# Fitting an antibody to a bacterial AP2 domain-containing protein

A surface that mixes charges, aromatic rings and exposed backbone poses a chemical problem: a binder must cover the nonpolar patches while finding partners for the polar groups it takes out of water. The site considered here, on a bacterial AP2 domain-containing protein, sets acidic helical residues beside strands bearing amides, basic groups and a tryptophan. The binder is an antibody Fv.

Target sequence: MATLEKNPPVHKIQNGRVQASIWEQTSEKGKFLSVTFKIGYQQQSEWKNGHSYQAHELDALIDTAIDAKEWMRQHRLSKAKAA

Starting design: VH: QVKLVESGGGVVQPGRSLRLSCEASGFTVEDYKMHWVRQAPGKGLEWVAVIGYTTIRKYYADSVKGRFTISRDNSKNTVFMQMDSLRAEDTAVYYCHRDIQFFDDDDSYWGQGTLVTVSS VL: DIQMTQSPSTLSASVGDRVTITCRASQFISGALAWYQQKPGKAPKLLIYKASTLQSGVPSRFSGSGSETHFTLTISSLQPDDVATYYCQETYTRAGTFGQGTKVEIK

Folding the sequences together gives this model.
Amino acid sequence: MATLEKNPPVHKIQNGRVQASIWEQTSEKGKFLSVTFKIGYQQQSEWKNGHSYQAHELDALIDTAIDAKEWMRQHRLSKAKAA
Amino acid sequence: QVKLVESGGGVVQPGRSLRLSCEASGFTVEDYKMHWVRQAPGKGLEWVAVIGYTTIRKYYADSVKGRFTISRDNSKNTVFMQMDSLRAEDTAVYYCHRDIQFFDDDDSYWGQGTLVTVSS
Amino acid sequence: DIQMTQSPSTLSASVGDRVTITCRASQFISGALAWYQQKPGKAPKLLIYKASTLQSGVPSRFSGSGSETHFTLTISSLQPDDVATYYCQETYTRAGTFGQGTKVEIK
Repeated sequence: MATLEKNPPVHKIQNGRVQASIWEQTSEKGKFLSVTFKIGYQQQSEWKNGHSYQAHELDALIDTAIDAKEWMRQHRLSKAKAA
Repeated sequence: QVKLVESGGGVVQPGRSLRLSCEASGFTVEDYKMHWVRQAPGKGLEWVAVIGYTTIRKYYADSVKGRFTISRDNSKNTVFMQMDSLRAEDTAVYYCHRDIQFFDDDDSYWGQGTLVTVSS
Repeated sequence: DIQMTQSPSTLSASVGDRVTITCRASQFISGALAWYQQKPGKAPKLLIYKASTLQSGVPSRFSGSGSETHFTLTISSLQPDDVATYYCQETYTRAGTFGQGTKVEIK
């Protein structure tokens, strides 16, 4: 069984070949959200994950970042209201 | 099971309006990009609109821009399309569509379609 | 925006024939391409995504290839059940633009 040292992302967003993963983290000041990005690229007819973007891939990254930012904003407001 | 059910189609005169609904079950609509795709009688599939994970990201085909508005009500798990200033060329079956995403090993889901006929 | 061009528009072949349908993108889409089958009165059914990944439950006689702007759908041995219209769709941009369609018939 794989280790469970890390909680799974609370939300995922995809545009084209770009995915954002949103994570809930805890600090001494409370809970907060963070986001990571990955892009699929093809190597020898197999799809792999990477972190480098060509110019024509930037629109998908921008769209995914916009979606992540707005999702994180909406869910911060919900949690602040409950606190 | 994932299911999409369209409604709101009908026969209308040019210049009038219709509102289409797509009720989803088996998933939460705000977790996915949702599309409208239309098919005129005897013709091919034409993408019409998409609403993203946030309601601020909406995109339209040039042929409908300024006349059609896609929207979503998360409490009803429903996507809408308001169609204003309808024209004869808007006559089509309208499908609600949840696209397969690049990182998912799932499926592409379609409703049964709802027919919109624009004629005098 | 992206234009997706399919050819041929109509294809007539015998049972058992190898059938090839092509789809060209007006710009680079890096293998983000899907193929659909649609029978009259039905919603489209996904056959292939990521240019070459066969959807679960789709017969192995279907295959896809291509990686940049030129893509093909191949039916290795045409069957009567394969009479349908086939569409490509780019899954690279927001639009998800469809090709014009290819109607496949049995002679």

All structures and binding outcomes here are computed predictions, with no measurements behind them. Each mutant is built from the running best, initially the starting design, and compared with it. Numbering is sequential along each chain and follows no antibody scheme. Antibody residues are marked heavy or light; all others belong to the target.

## 1. Heavy Arg57, heavy Asp104 and light Lys50

This mutant changes heavy arginine 57 to tyrosine, heavy aspartate 104 to threonine and light lysine 50 to histidine. The arginine forms salt bridges with target Asp63 and Asp67, hydrogen-bonds to Asn15 and touches Ile66. The aspartate hydrogen-bonds to Gln14, and the lysine rests against Trp47.

The modelled interface deteriorates sharply, and no reliable binding geometry emerges. Losing a positive charge beside two carboxylates is a plausible cause, but the three replacements cannot be judged separately.

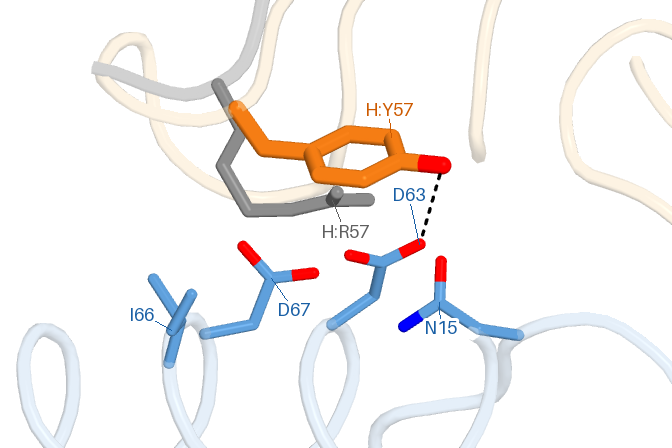
Heavy arginine 57 to tyrosine, with the old side chain gray, the new one orange, and target Asn15, Asp63, Ile66 and Asp67 blue. These views use one predicted model apiece and draw its polar contacts as dashes; only those that persist from model to model count as bonds in the text.

## 2. Heavy Gly52

The replacement is heavy glycine 52 to tyrosine, at a CDR-H2 position with no consistent target contact.

The mutant is a poorer predicted binder and is set aside. Its placement on the target is uncertain, so contacts offer no explanation. The added ring may be hard to accommodate among its present neighbours, which include heavy Tyr53.

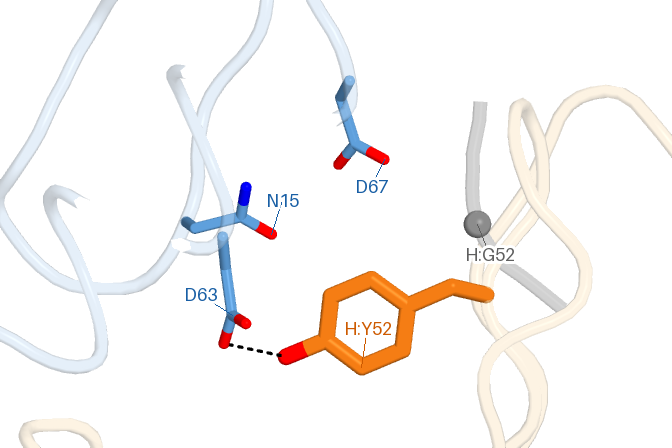
Heavy glycine 52 to tyrosine, with target Asn15, Asp63 and Asp67.

## 3. Heavy Phe103, light Phe28 and light Lys50

Heavy phenylalanine 103 to leucine is combined with light phenylalanine 28 to tyrosine and light lysine 50 to threonine. Heavy Phe103, in CDR-H3, lies against target Gln14, Arg17, Val18, Gln19, Lys38 and Gly40. The light residues touch His56 and Trp47, respectively.

Predicted binding is far poorer, and the starting design stands. No dependable complex is obtained. Leucine may cover the strand surface less well than a flat ring, although either light replacement could share the blame.

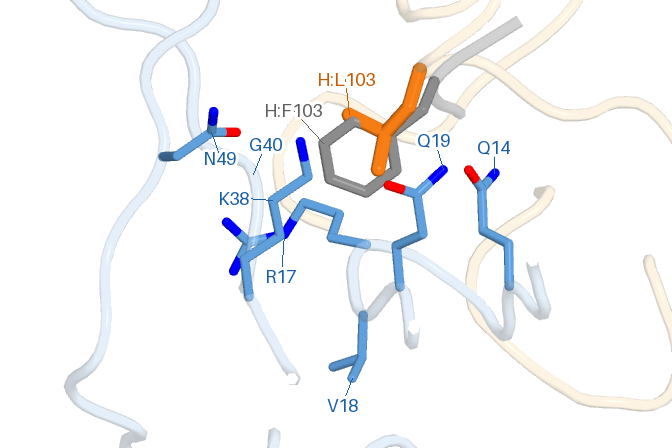
Heavy phenylalanine 103 to leucine, with target Gln14, Arg17, Val18, Gln19, Lys38, Gly40 and Asn49.

## 4. Light Ser30

In CDR-L1, the change is light serine 30 to tyrosine. The serine touches target Arg17.

The modelled interface improves, and this mutant becomes the running best. Tyrosine keeps the Arg17 contact and also reaches His56, packing against it and forming a hydrogen bond. Its length probably lets it span the two. Elsewhere, heavy Asp104 gains a salt bridge with Lys12 and the backbone of light Lys50 bonds to Trp47, while light Phe28 leaves His56 and heavy Phe102 leaves Gly40.

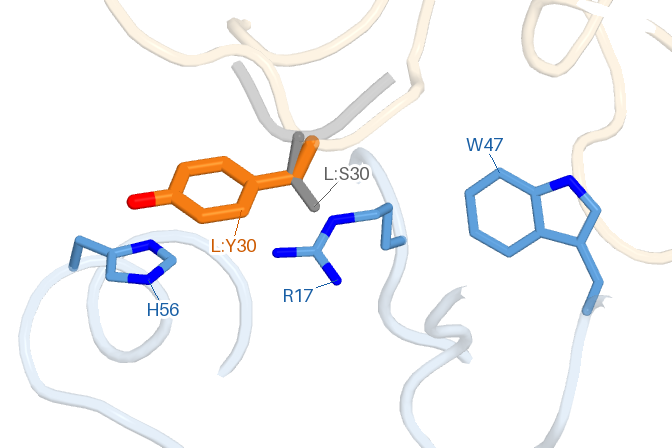
Light serine 30 to tyrosine, with target Arg17, Trp47 and His56.

## 5. Heavy Asp107

Changing heavy aspartate 107 to asparagine removes a charge from a CDR-H3 residue that has no regular partner on the target.

Predicted binding is essentially unchanged, and the replacement is not kept. The asparagine also finds no partner, which suggests that this charge matters little, although a few contacts shift elsewhere.

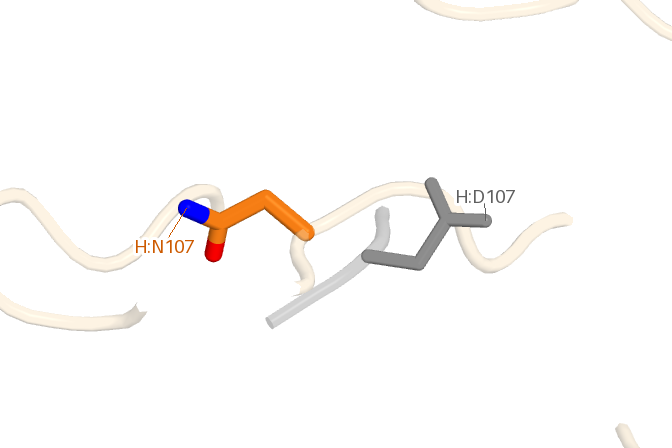
Heavy aspartate 107 to asparagine, with no target residue near enough to draw.

## 6. Heavy Tyr53, Thr54 and Ile56

CDR-H2 receives three replacements: heavy tyrosine 53 to glutamine, heavy threonine 54 to alanine and heavy isoleucine 56 to asparagine. The tyrosine touches target Ile13 and Asp67 and bonds to the Gln14 backbone. The threonine touches Glu70, while the isoleucine makes no lasting contact.

The modelled interface holds level, so the running best stays. Glutamine keeps the backbone bond and adds a hydrogen bond to Asp67, as does heavy Thr55, and alanine still touches Glu70. However, heavy Arg57 loses its salt bridge with Asp67, so gains and losses may cancel.

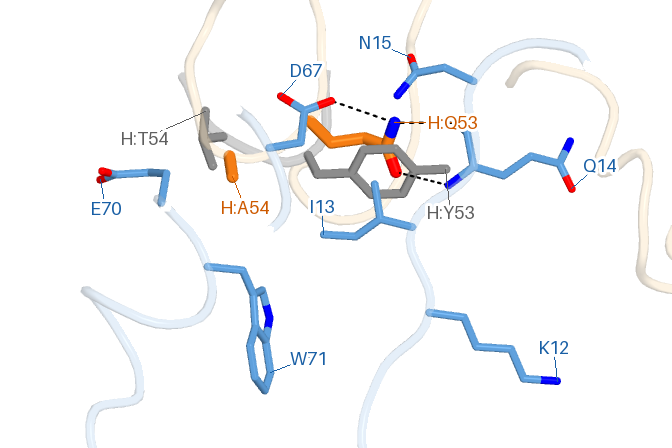
Heavy tyrosine 53 to glutamine and heavy threonine 54 to alanine, with target Lys12, Ile13, Gln14, Asn15, Asp67, Glu70 and Trp71.

## 7. Light Lys50

This mutant changes light lysine 50 to leucine in CDR-L2. The lysine lies against target Trp47 and hydrogen-bonds to it through its own backbone.

The result is a poorer predicted binder, which is discarded. Leucine retains both interactions, so local contacts do not explain the decline. The effect may be indirect: heavy Phe103 loses its backbone bond to Gln14 and its contact with Val18.

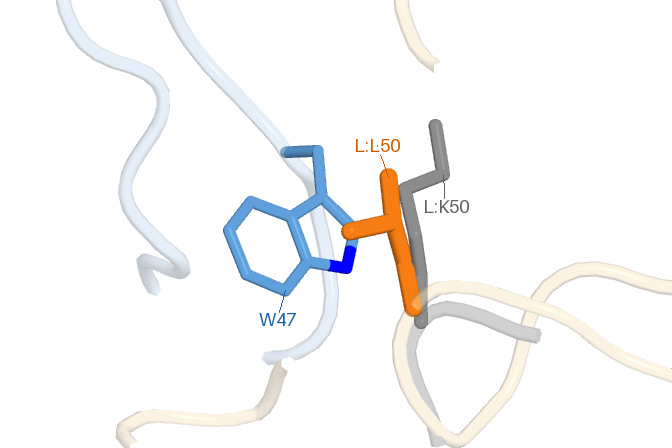
Light lysine 50 to leucine, with target Trp47.

## 8. Heavy Gly52, Tyr53 and Asp107

Here heavy glycine 52 to tyrosine joins heavy tyrosine 53 to glutamine and heavy aspartate 107 to asparagine. Of the old residues, only the tyrosine consistently engages the target, at Ile13, Asp67 and the Gln14 backbone.

This mutant is a better predicted binder, and all three replacements enter the running best. Heavy Tyr52 packs against Asp63 and hydrogen-bonds to it. Heavy Gln53 preserves the old contacts and adds a bond to Asp67. Nearby, heavy Thr54 reaches Trp71 and heavy Thr55 engages Asp67 and Glu70, although heavy Asp104 loses its bridge to Lys12.

Heavy Tyr52 is unfavourable alone, so its effect appears to depend on context. A slimmer neighbour may make room for the ring, but no single replacement can be credited.

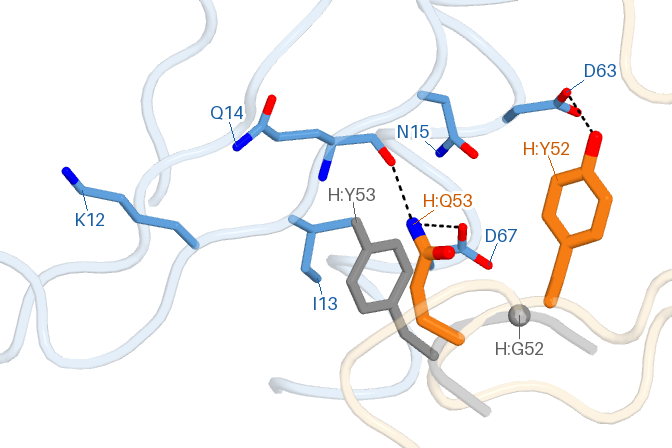
Heavy tyrosine 53 to glutamine and heavy glycine 52 to tyrosine, with target Lys12, Ile13, Gln14, Asn15, Asp63 and Asp67.

## 9. Light Ser52

The replacement of light serine 52 to leucine enlarges a CDR-L2 residue with no persistent target contact.

The modelled interface is about as good as before, and serine is retained. Leucine does reach Ser45, but this peripheral contact apparently adds little.

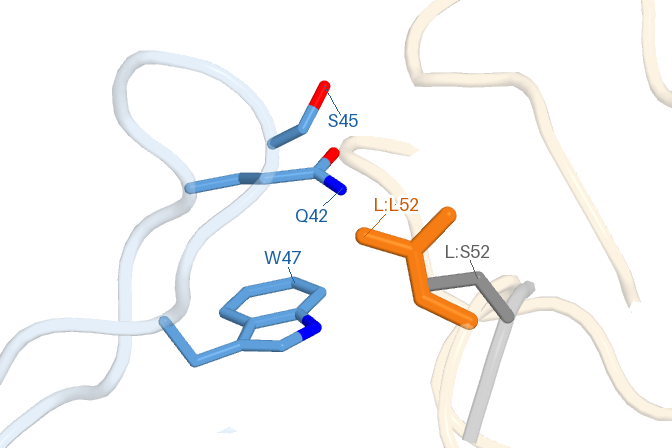
Light serine 52 to leucine, with target Gln42, Ser45 and Trp47.

## 10. Heavy Phe102

In CDR-H3, the change is heavy phenylalanine 102 to arginine. The phenylalanine sits against target Arg17, Gly40 and Trp47, and its backbone bonds to Gln14.

Predicted binding deteriorates greatly, and the mutant is dropped. It cannot be placed on the target with confidence. Losing the aromatic packing is a likely cause, perhaps compounded by a positive charge beside Arg17.

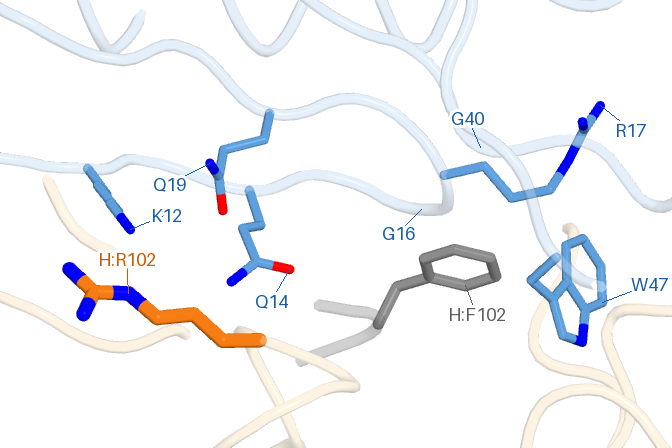
Heavy phenylalanine 102 to arginine, overlaid on the earlier design's pose, with target Lys12, Gln14, Gly16, Arg17, Gln19, Gly40 and Trp47.

## 11. Heavy Thr54, heavy Phe102 and light Tyr30

This mutant takes heavy threonine 54 to lysine, heavy phenylalanine 102 to glutamine and light tyrosine 30 to serine. The threonine contacts target Glu70 and Trp71; the phenylalanine, Arg17, Gly40 and Trp47; and the tyrosine, His56.

A far poorer predicted binder results, leaving the running best in place. No trustworthy contacts can be read. The result fits a need for the ring at heavy 102, but the mutant also undoes a favourable light replacement and adds a lysine of unknown effect.

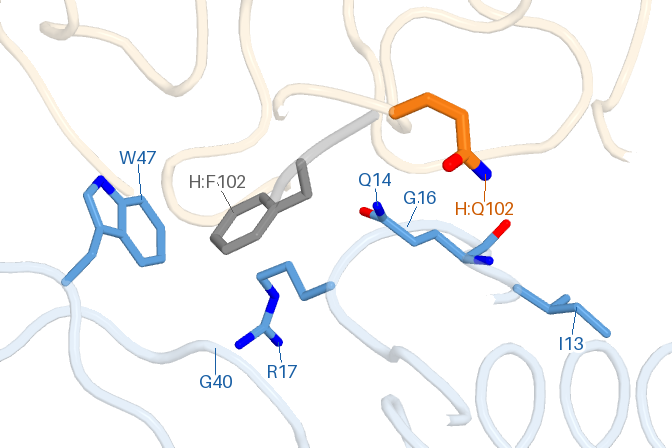
Heavy phenylalanine 102 to glutamine, overlaid on the earlier design's pose, with target Ile13, Gln14, Gly16, Arg17, Gly40 and Trp47.

## 12. Heavy Tyr52, heavy Ile56 and light Tyr92

The replacements are heavy tyrosine 52 to glycine, heavy isoleucine 56 to proline and light tyrosine 92 to phenylalanine. The heavy tyrosine bonds to target Asp63 and the light one to the His56 backbone. The isoleucine has no stable contact.

Predicted binding hardly moves, and none is carried forward. Glycine and proline make no regular contacts, light Phe92 packs against His56, and heavy Gln53 gains a bond to Asn15. Both tyrosine hydrogen bonds seem dispensable in this combination, though compensation is possible.

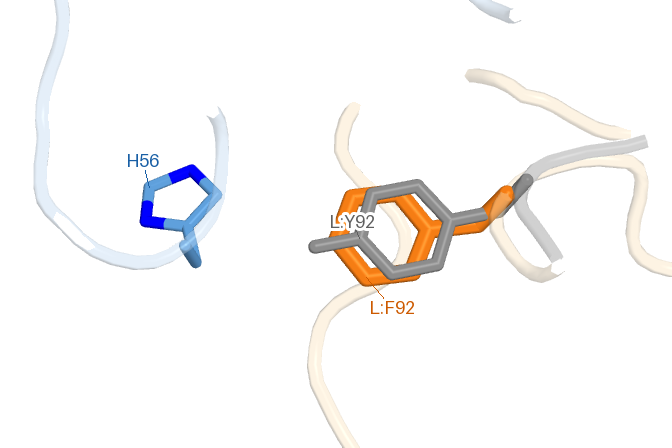
Light tyrosine 92 to phenylalanine, with target His56.

## 13. Heavy Gln53

Changing heavy glutamine 53 to arginine alters a residue that touches target Ile13 and hydrogen-bonds to both Asp67 and the Gln14 backbone.

The modelled interface deteriorates, so glutamine stays. Arginine still touches Ile13 and Asp67 but forms no salt bridge, bonding instead to His11 and the Lys12 backbone. Heavy Thr54 and heavy Thr55 lose helix contacts, which suggests that the longer side chain unsettles the loop.

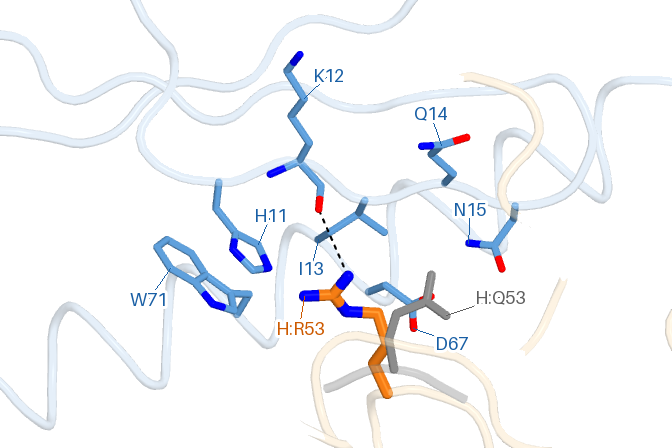
Heavy glutamine 53 to arginine, with target His11, Lys12, Ile13, Gln14, Asn15, Asp67 and Trp71.

## 14. Heavy Asp31

In CDR-H1, the replacement is heavy aspartate 31 to proline. The aspartate rests against target His11.

This mutant is a poorer predicted binder and is not adopted. Proline only grazes His11, heavy Gln53 loses its bond to Asp67, and heavy Arg57 leaves Ile66. The constrained proline backbone may disturb the neighbouring CDR-H2.

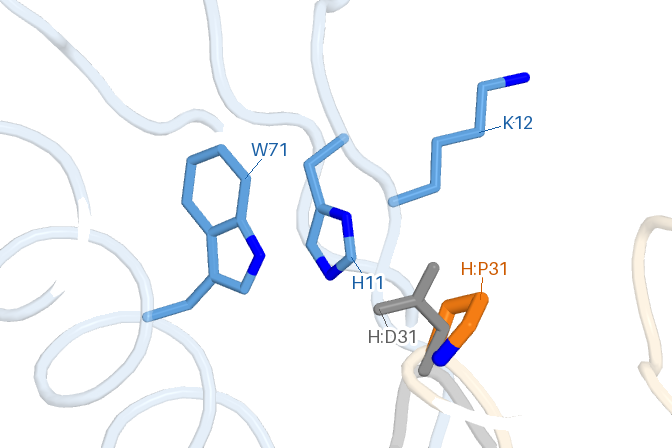
Heavy aspartate 31 to proline, with target His11, Lys12 and Trp71.

## 15. Heavy Thr54

Heavy threonine 54 to alanine is now made alone. The threonine lies against target Glu70 and Trp71.

The modelled interface improves, and the mutant becomes the running best. Alanine keeps both contacts and its backbone bonds to Gln74. Heavy Phe102 gains contact with Gly16, while heavy Thr55 loses its bond to Asp67. A smaller side chain may let the loop settle closer to the helix. Mutant 6 includes this replacement without a net gain, so the benefit may depend on its neighbours.

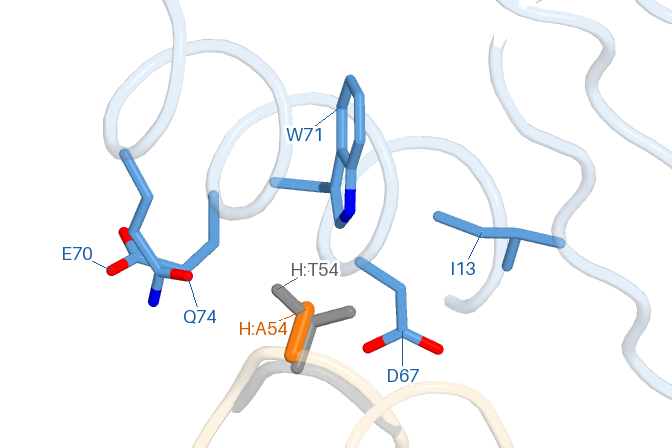
Heavy threonine 54 to alanine, with target Ile13, Asp67, Glu70, Trp71 and Gln74.

## What the target asks of a binder

The best design overall is mutant 15: VH: QVKLVESGGGVVQPGRSLRLSCEASGFTVEDYKMHWVRQAPGKGLEWVAVIYQATIRKYYADSVKGRFTISRDNSKNTVFMQMDSLRAEDTAVYYCHRDIQFFDDDNSYWGQGTLVTVSS VL: DIQMTQSPSTLSASVGDRVTITCRASQFIYGALAWYQQKPGKAPKLLIYKASTLQSGVPSRFSGSGSETHFTLTISSLQPDDVATYYCQETYTRAGTFGQGTKVEIK

It carries light Tyr30 together with heavy Tyr52, heavy Gln53, heavy Ala54 and heavy Asn107. It is a far better predicted binder than the start, and its interface is modelled with moderate confidence.

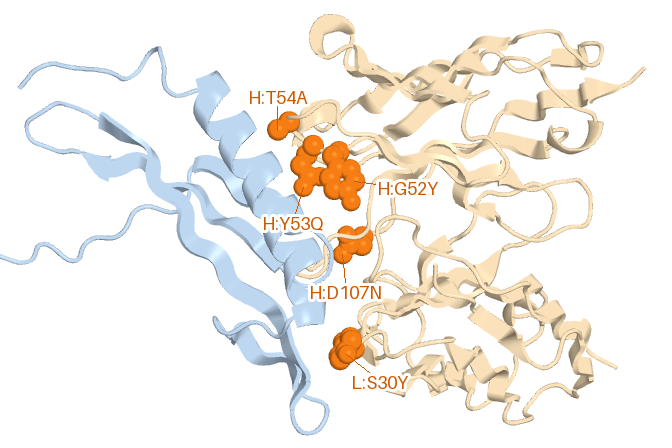
The final complex, with the target pale blue, the binder pale orange and side chains that differ from the start as orange spheres.

The predictions favor aromatic rings at heavy 102 and 103, covering the target from Gln14 to Gln19 along with Gly40 and Trp47. The evidence is most direct for heavy 102. On the light chain, they favor a tyrosine at 30, long enough to span target Arg17 and His56, and lysine over leucine at 50.

Along the acidic helix, the favored design keeps heavy Arg57 paired with Asp63 and Asp67, and light Arg94 with Asp63, although neither arginine is tested alone. Beside them, the predictions favor a neutral hydrogen-bonding glutamine at heavy 53 and a small residue at heavy 54. Tyrosine at heavy 52 is accommodated in combinations that include that glutamine.

The predictions argue against polar or charged substitutes at heavy 102, arginine at heavy 53, proline at heavy 31, and adjacent tyrosines at heavy 52 and 53.